# Substitutions in a minibinder against a carboxymuconolactone decarboxylase family protein

The target is a carboxymuconolactone decarboxylase family protein from Nocardiaceae.

Target sequence: MPADQRERGLAMMDRVYGPGYHELVPPEEHSFPSAEETVRHLFGDIWSRPGLGMRERRLITIGATAMLGRADLLETQARGALLAGDLTAEELREIVLHLHFYVGWPNATSIMAAVEKVIRGS

Starting 94-residue minibinder: MSKEEKLKKLRKLLSLVEKLIENPTNENIQKVKEEAERDLEKMAIGDYQMANRKLVVVQKFEMAMAFEDEEDKKKVLRDIRYILRKAIEKVEAQ

Predicted structure:
Amino acid sequence: MPADQRERGLAMMDRVYGPGYHELVPPEEHSFPSAEETVRHLFGDIWSRPGLGMRERRLITIGATAMLGRADLLETQARGALLAGDLTAEELREIVLHLHFYVGWPNATSIMAAVEKVIRGS
Amino acid sequence: MSKEEKLKKLRKLLSLVEKLIENPTNENIQKVKEEAERDLEKMAIGDYQMANRKLVVVQKFEMAMAFEDEEDKKKVLRDIRYILRKAIEKVEAQ
């Protein structure tokens, strides 16, 4: 993978998760090919493809994360959306309400707590 | 939390991670993870960059415990060391 694609991936990670996020990506992550593909391919290519915009990609990703019940990942995704202005606090609450009926009550409760934590911390 | 308090806690966490790299048992990794999570959560109040650092660090501790191979554990723990060193640099520069 070319070095410029990795740089684009790091820049996209900052756009998705907030300024400075790329600093969390150590050089040694090359030791796991899946981590390198995440930076170079997912963030360096897929996120910028024109078929869906950033907002739509965030909504899909939030839905997938909520179904997994990963409130910790949801915090990062919700925070990134607020920082970028791609979603508002009101929209995040609407997303949680909608997902209550699709991801099951235990998942819905934990994602609600995660979203409210992020909104309170803004 | 003051700059000085943040640096003291981050430097302690860094020292603990360096010891883990020498002897990365899951019991010890779990203990350091719990301390890091508590300290980083406090530092993350009003600081989204530290909130992101906390999430990634906690995920990497879990990843390190999931590997059976000691060298794989050490590789992940070195990532945590890198992240903590960068966090100290950023706090020092404030």

The binder's third helix lies against target Y21, L24 and R79, while its fourth runs along target E23 and the loop from P26 to F32. All structures and outcomes here are computed, not measured.

## Variant 1

What is the expected effect of Y48N, K60N and K86I on binding?

Prediction: Diminished binding. The small N48 still meets target R79 and L83 but loses tyrosine's contacts with G18 and P19, including a backbone hydrogen bond. Binder M63 also leaves target F32. These losses may explain the result, since positions 60 and 86 make little contact either way.

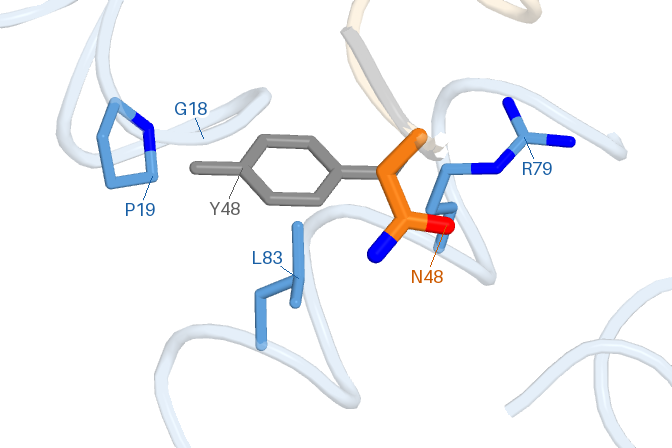
Y48N beside target G18, P19, R79 and L83, with the old side chain gray, the new one orange and the target blue. Here and below, any dashes link polar atoms that lie close in one sampled model; the text counts only contacts that most of the models share.

## Variant 2

Is binding enhanced by M63I, D79F and K90Q?

Prediction: No, essentially unaltered. F79 spreads across target L24, V25 and P26, where aspartate meets only P26. However, I63 loses target F32, and Q90 gives up a salt bridge to target E23. Gains and losses may cancel, and the starting design stays.

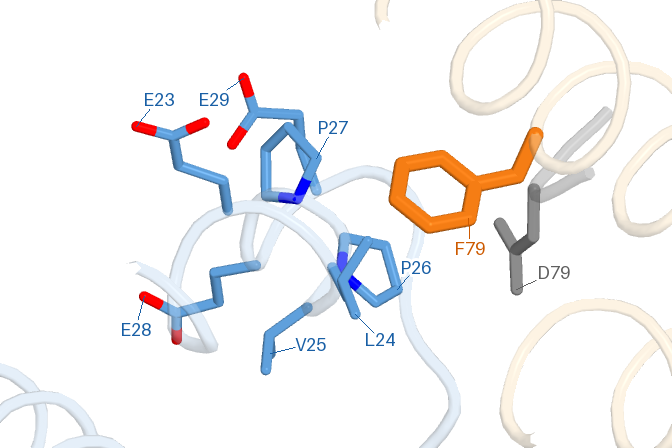
D79F beside target L24, V25 and P26.

## Variant 3

How would a binder carrying E41Y, K75Q and K90R compare with the best design so far?

Prediction: Likely on par. Y41 loses the salt bridge to target K117, while R90 preserves the one to target E23. Q75 stays against target F32 and hydrogen-bonds to the H30 backbone, perhaps compensating. Nothing is carried forward.

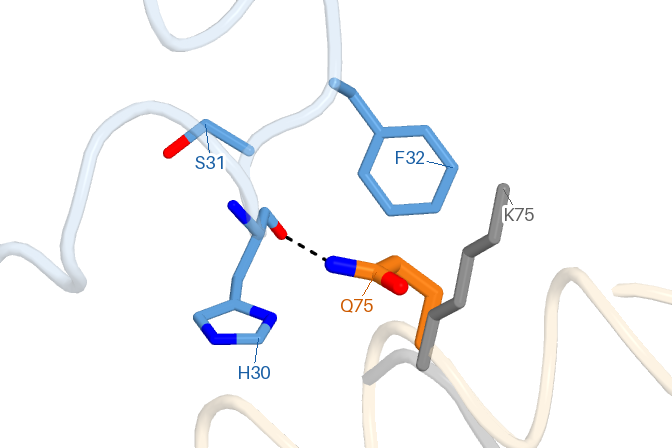
K75Q beside target H30, S31 and F32.

## Variant 4

What should E41R, K60R and F67Y do to binding?

Prediction: They should diminish it. Reversing the charge at position 41 in the second helix removes the salt bridge to target K117. R60 reaches target F32 as Y67 loses it, and binder N52 loses its hydrogen bond to target R79. The lost polar pairings may contribute.

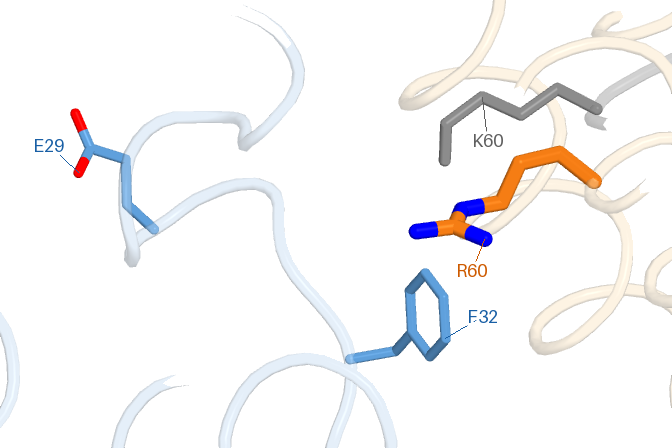
K60R beside target E29 and F32.

## Variant 5

Do Y48H, D79I and A87G enhance binding?

Prediction: Yes, greatly, and all three are carried forward. In the fourth helix, I79 touches target F32 as well as P26, and a nonpolar side chain plausibly suits those rings better than a charge. H48 keeps target R79 and L83 but releases G18 and P19, while G87 makes no lasting contact. No substitution can be credited alone.

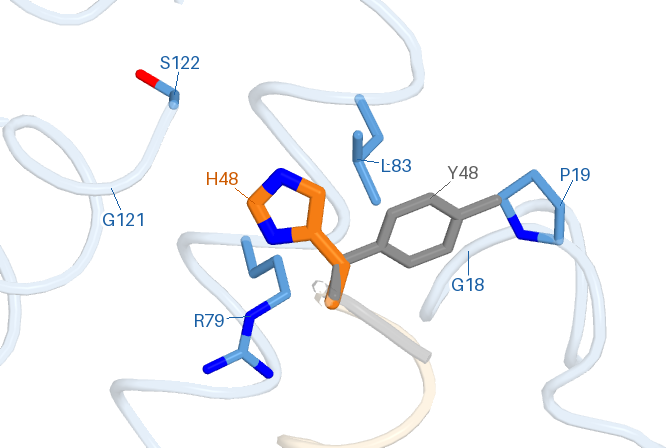
Y48H beside target G18, P19, R79 and L83.

## Variant 6

With A51S, K75I and I79V, how would the binder fare against the best design so far?

Prediction: Likely far worse. I75 still rests on target F32 but cannot make lysine's hydrogen bond to the S31 backbone. The shorter V79 keeps target P26 and loses F32. Position 51 only grazes target R79 either way, so a looser hold on the loop seems the likelier cause.

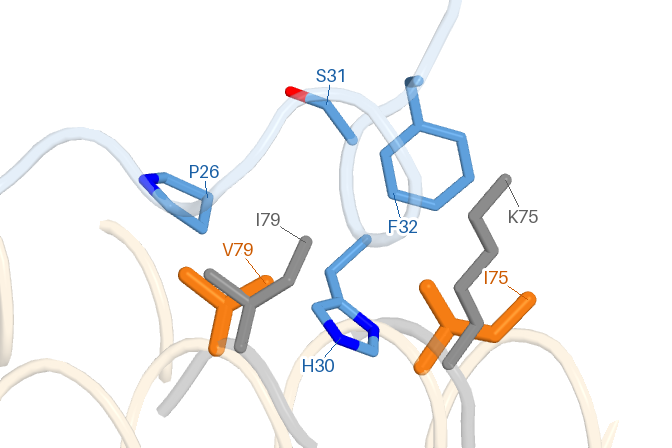
I79V and K75I beside target P26, H30, S31 and F32.

## Variant 7

What effect on binding is expected from Q49K, D72L and V76T?

Prediction: Enhanced binding, and all three are kept. K49 loses glutamine's hydrogen bond to the target P19 backbone, and binder L72 and T76 only brush target F32. These contacts do not explain the gain, though new packing of binder K86 and K90 against target E23 may help.

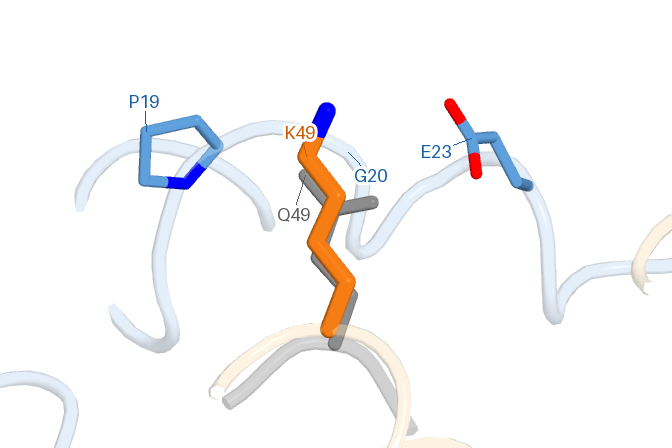
Q49K beside target P19, G20 and E23.

## Variant 8

Is binding strengthened by R53M, F67H and K75R?

Prediction: No, diminished. M53 keeps target L24 but forfeits a salt bridge to E23, and H67 largely withdraws from target F32. R75 adds a hydrogen bond to the target E29 backbone, apparently too little to compensate.

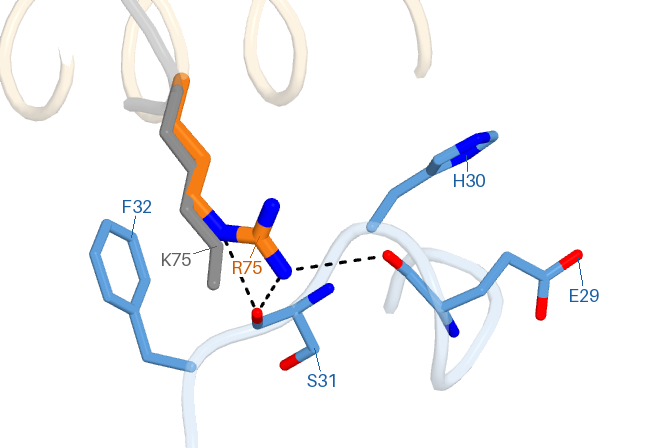
K75R beside target E29, H30, S31 and F32.

## Variant 9

Were the binder to carry V56I, F67M and K75L, how would it compare with the best design so far?

Prediction: Likely far worse. I56 retains target Y21 and L24, while M67 and L75 both retain target F32. Missing are lysine's hydrogen bond to target S31 and binder K86's contact with target E23. This suggests that nonpolar contact alone is insufficient at position 75.

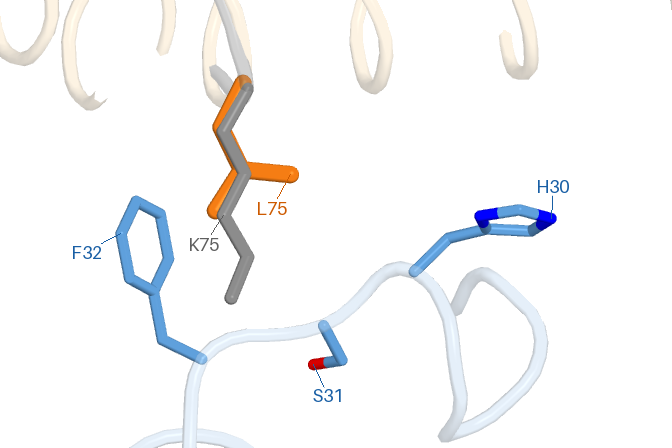
K75L beside target H30, S31 and F32.

## Variant 10

How are R53A, K75A and Y82H expected to affect binding?

Prediction: They should weaken it. The alanines remove a salt bridge to target E23, the hydrogen bond to S31, and most of these positions' packing against L24 and F32. H82 gains a hydrogen bond to the target E23 backbone but loses P27, which seems an inadequate return.

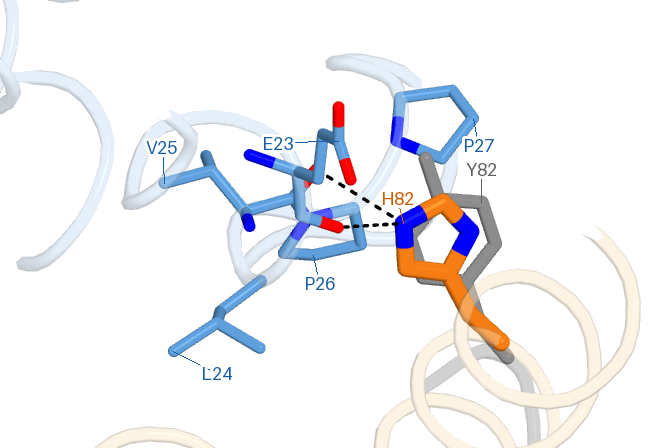
Y82H beside target E23, P26 and P27.

## Variant 11

Do K9L, L20V and L55Q enhance binding?

Prediction: Yes, and this becomes the best design so far. Binder positions 9 and 20, in the first helix, have no lasting target contact. Q55 keeps target D72 and drops E75, while binder A51 settles against target R79. Glutamine may suit this acidic patch better than leucine, but the contacts give no clear explanation.

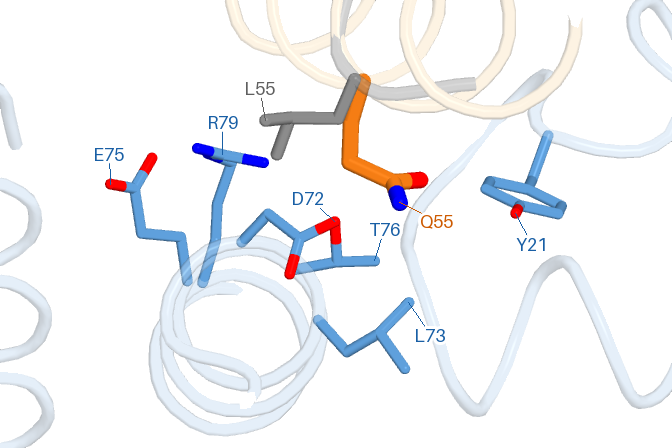
L55Q beside target D72, E75, T76 and R79.

## Variant 12

How would a variant with N52Q, Y82L and K86N fare against the best design so far?

Prediction: Likely far worse. The longer Q52 keeps the hydrogen bond to the target Y17 backbone but loses the one to R79. L82 leaves target P26 and P27 for H30. N86 scarcely reaches target E23, which also loses its salt bridge to binder R53. Any of these could matter.

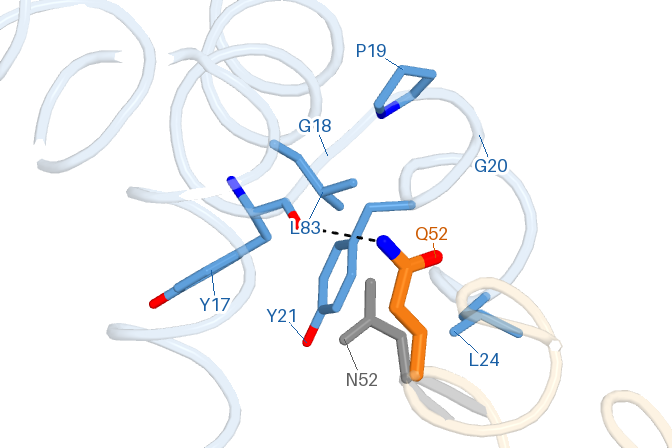
N52Q beside target Y17, P19 and Y21.

## Variant 13

What is the expected effect of A51S, N52R and M63W?

Prediction: Greatly diminished binding. R52 gains a hydrogen bond to the target P19 backbone but loses the one to target R79, where another positive charge is probably unwelcome. S51 also leaves target R79, and W63, despite its size, loses methionine's contact with target F32.

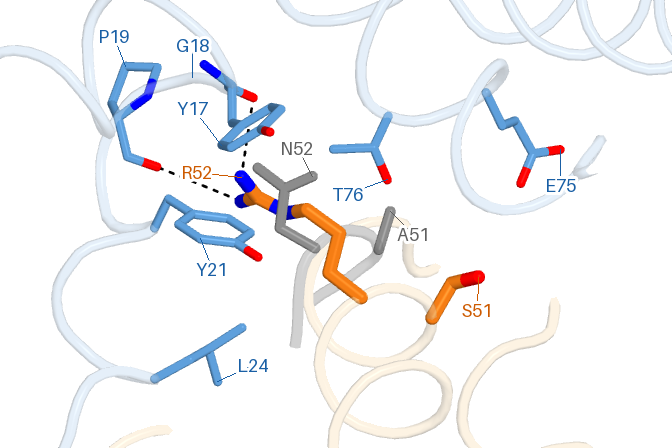
N52R and A51S beside target Y17, P19, Y21 and E75.

## Variant 14

Is binding enhanced by Q55H, T76W and Y82L?

Prediction: No, greatly diminished. H55 adds contacts with target L73 and T76. Binder W76 lies against target F32, but binder M63 and F67 lose it, perhaps crowded out. L82 again abandons the target's P26 and P27, which may prefer a flat aromatic partner.

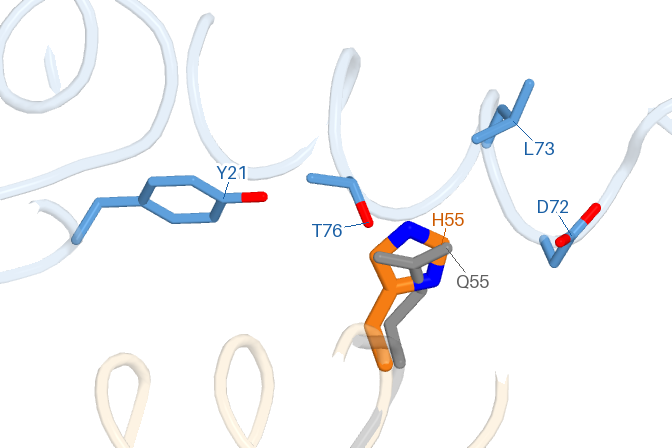
Q55H beside target Y21, D72, L73 and T76.

## Variant 15

With K75Q, T76A and I79Q, how would the binder compare with the best design so far?

Prediction: Likely worse. Q79 keeps isoleucine's partners and adds a hydrogen bond to the target H30 backbone, while A76 changes little. Losses may outweigh that gain: Q75 lacks the bond to target S31, and binder R53 and K86 disengage from target E23.

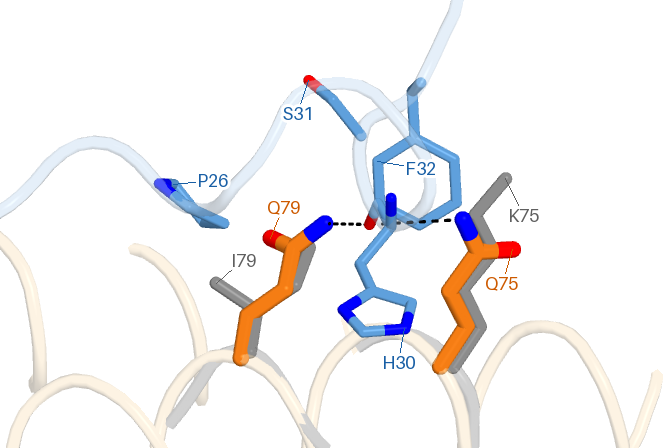
I79Q and K75Q beside target P26, H30, S31 and F32.

## Variant 16

What should V56N, I83V and K86E do to binding?

Prediction: They should weaken it sharply. N56 brings a polar group to a nonpolar patch and loses target Y21, while V83 retains target L24. E86 barely reaches target E23, plausibly through charge repulsion, and binder R53 loses its salt bridge there.

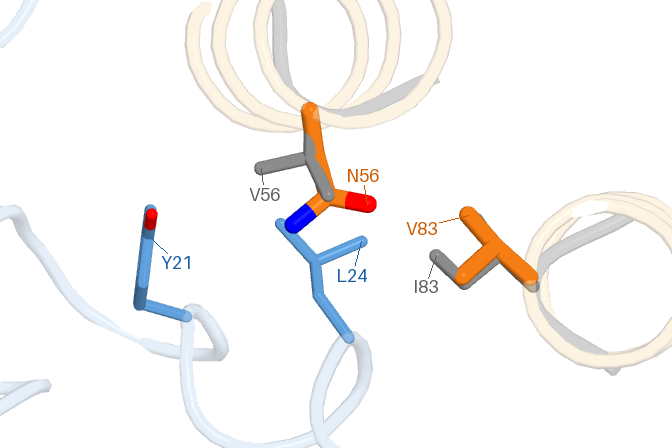
V56N and I83V beside target Y21 and L24.

## Variant 17

Do R53I, I79E and K86H strengthen binding?

Prediction: No, they greatly diminish it. I53 cannot form a salt bridge with target E23, although H86 hydrogen-bonds to that residue. E79 still touches target P26 and F32, but a charge against these nonpolar rings is probably costly. Binder N52 also loses its bond to target R79.

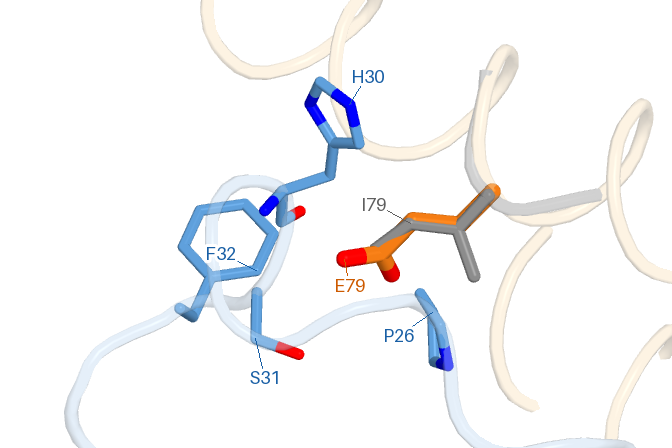
I79E beside target P26, H30, S31 and F32.

## Variant 18

Were the binder to carry M63S, I83G and K86V, how would it fare against the best design so far?

Prediction: Likely worse. Each replacement is shorter and seems to fall short of its partner. S63 loses target F32, G83 loses target L24, and V86 only skims target E23. The salt bridge from binder R53 also disappears.

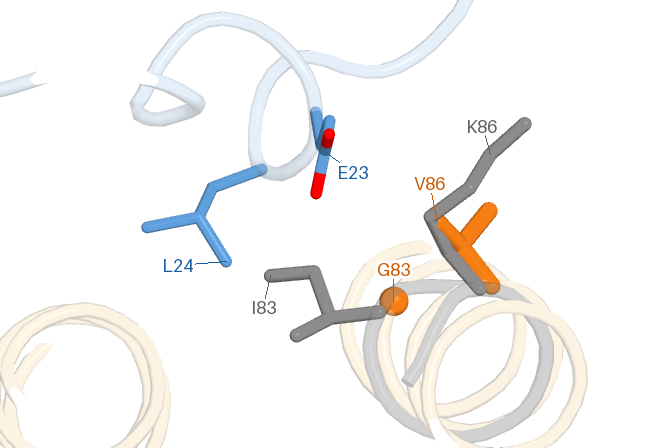
K86V and I83G beside target E23 and L24.

## The final design and what the target wants

Variant 11 is the best overall, carrying K9L, L20V, Y48H, Q49K, L55Q, D72L, V76T, D79I and A87G. It is predicted to bind far better than the start, with a confidently modelled interface.

Final sequence: MSKEEKLKLLRKLLSLVEKVIENPTNENIQKVKEEAERDLEKMAIGDHKMANRKQVVVQKFEMAMAFEDEELKKKTLRIIRYILRKGIEKVEAQ

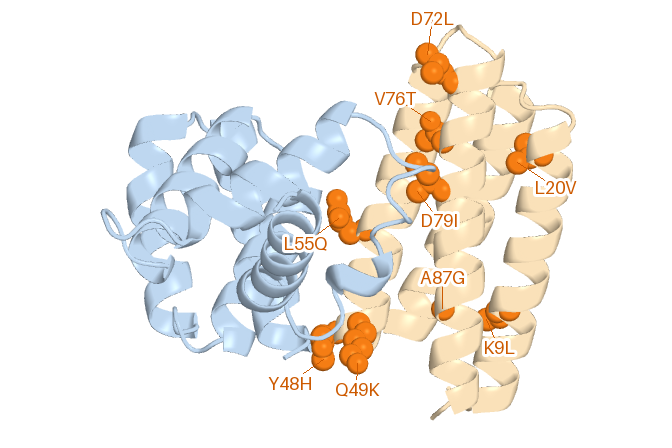
The final complex, with the target pale blue, the binder pale orange and side chains that differ from the start as orange spheres.

Because substitutions come in groups, preferences at single positions are inferences. On the binder's third helix, the predictions favor H48 against target R79 and L83, and a short amide, N52, linking the target's Y17 backbone and R79. They also favor polar Q55 beside target D72 and nonpolar V56 against target Y21 and L24. Around target E23, they favor long, positive side chains at binder positions 53, 86 and 90.

Along the target's loop, the predictions favor binder M63, F67 and I79 as nonpolar partners for F32, with binder K75 donating a backbone hydrogen bond. Aromatic Y82 covers target P26 and P27, and nonpolar I83 meets neighboring target L24.

The predictions disfavor nonpolar residues at binder position 75, negative charge at 79 or 86, longer side chains at 52, leucine at 82, and loss of the positive charge at 53. They generally favor preserving these interactions over trading them for new contacts.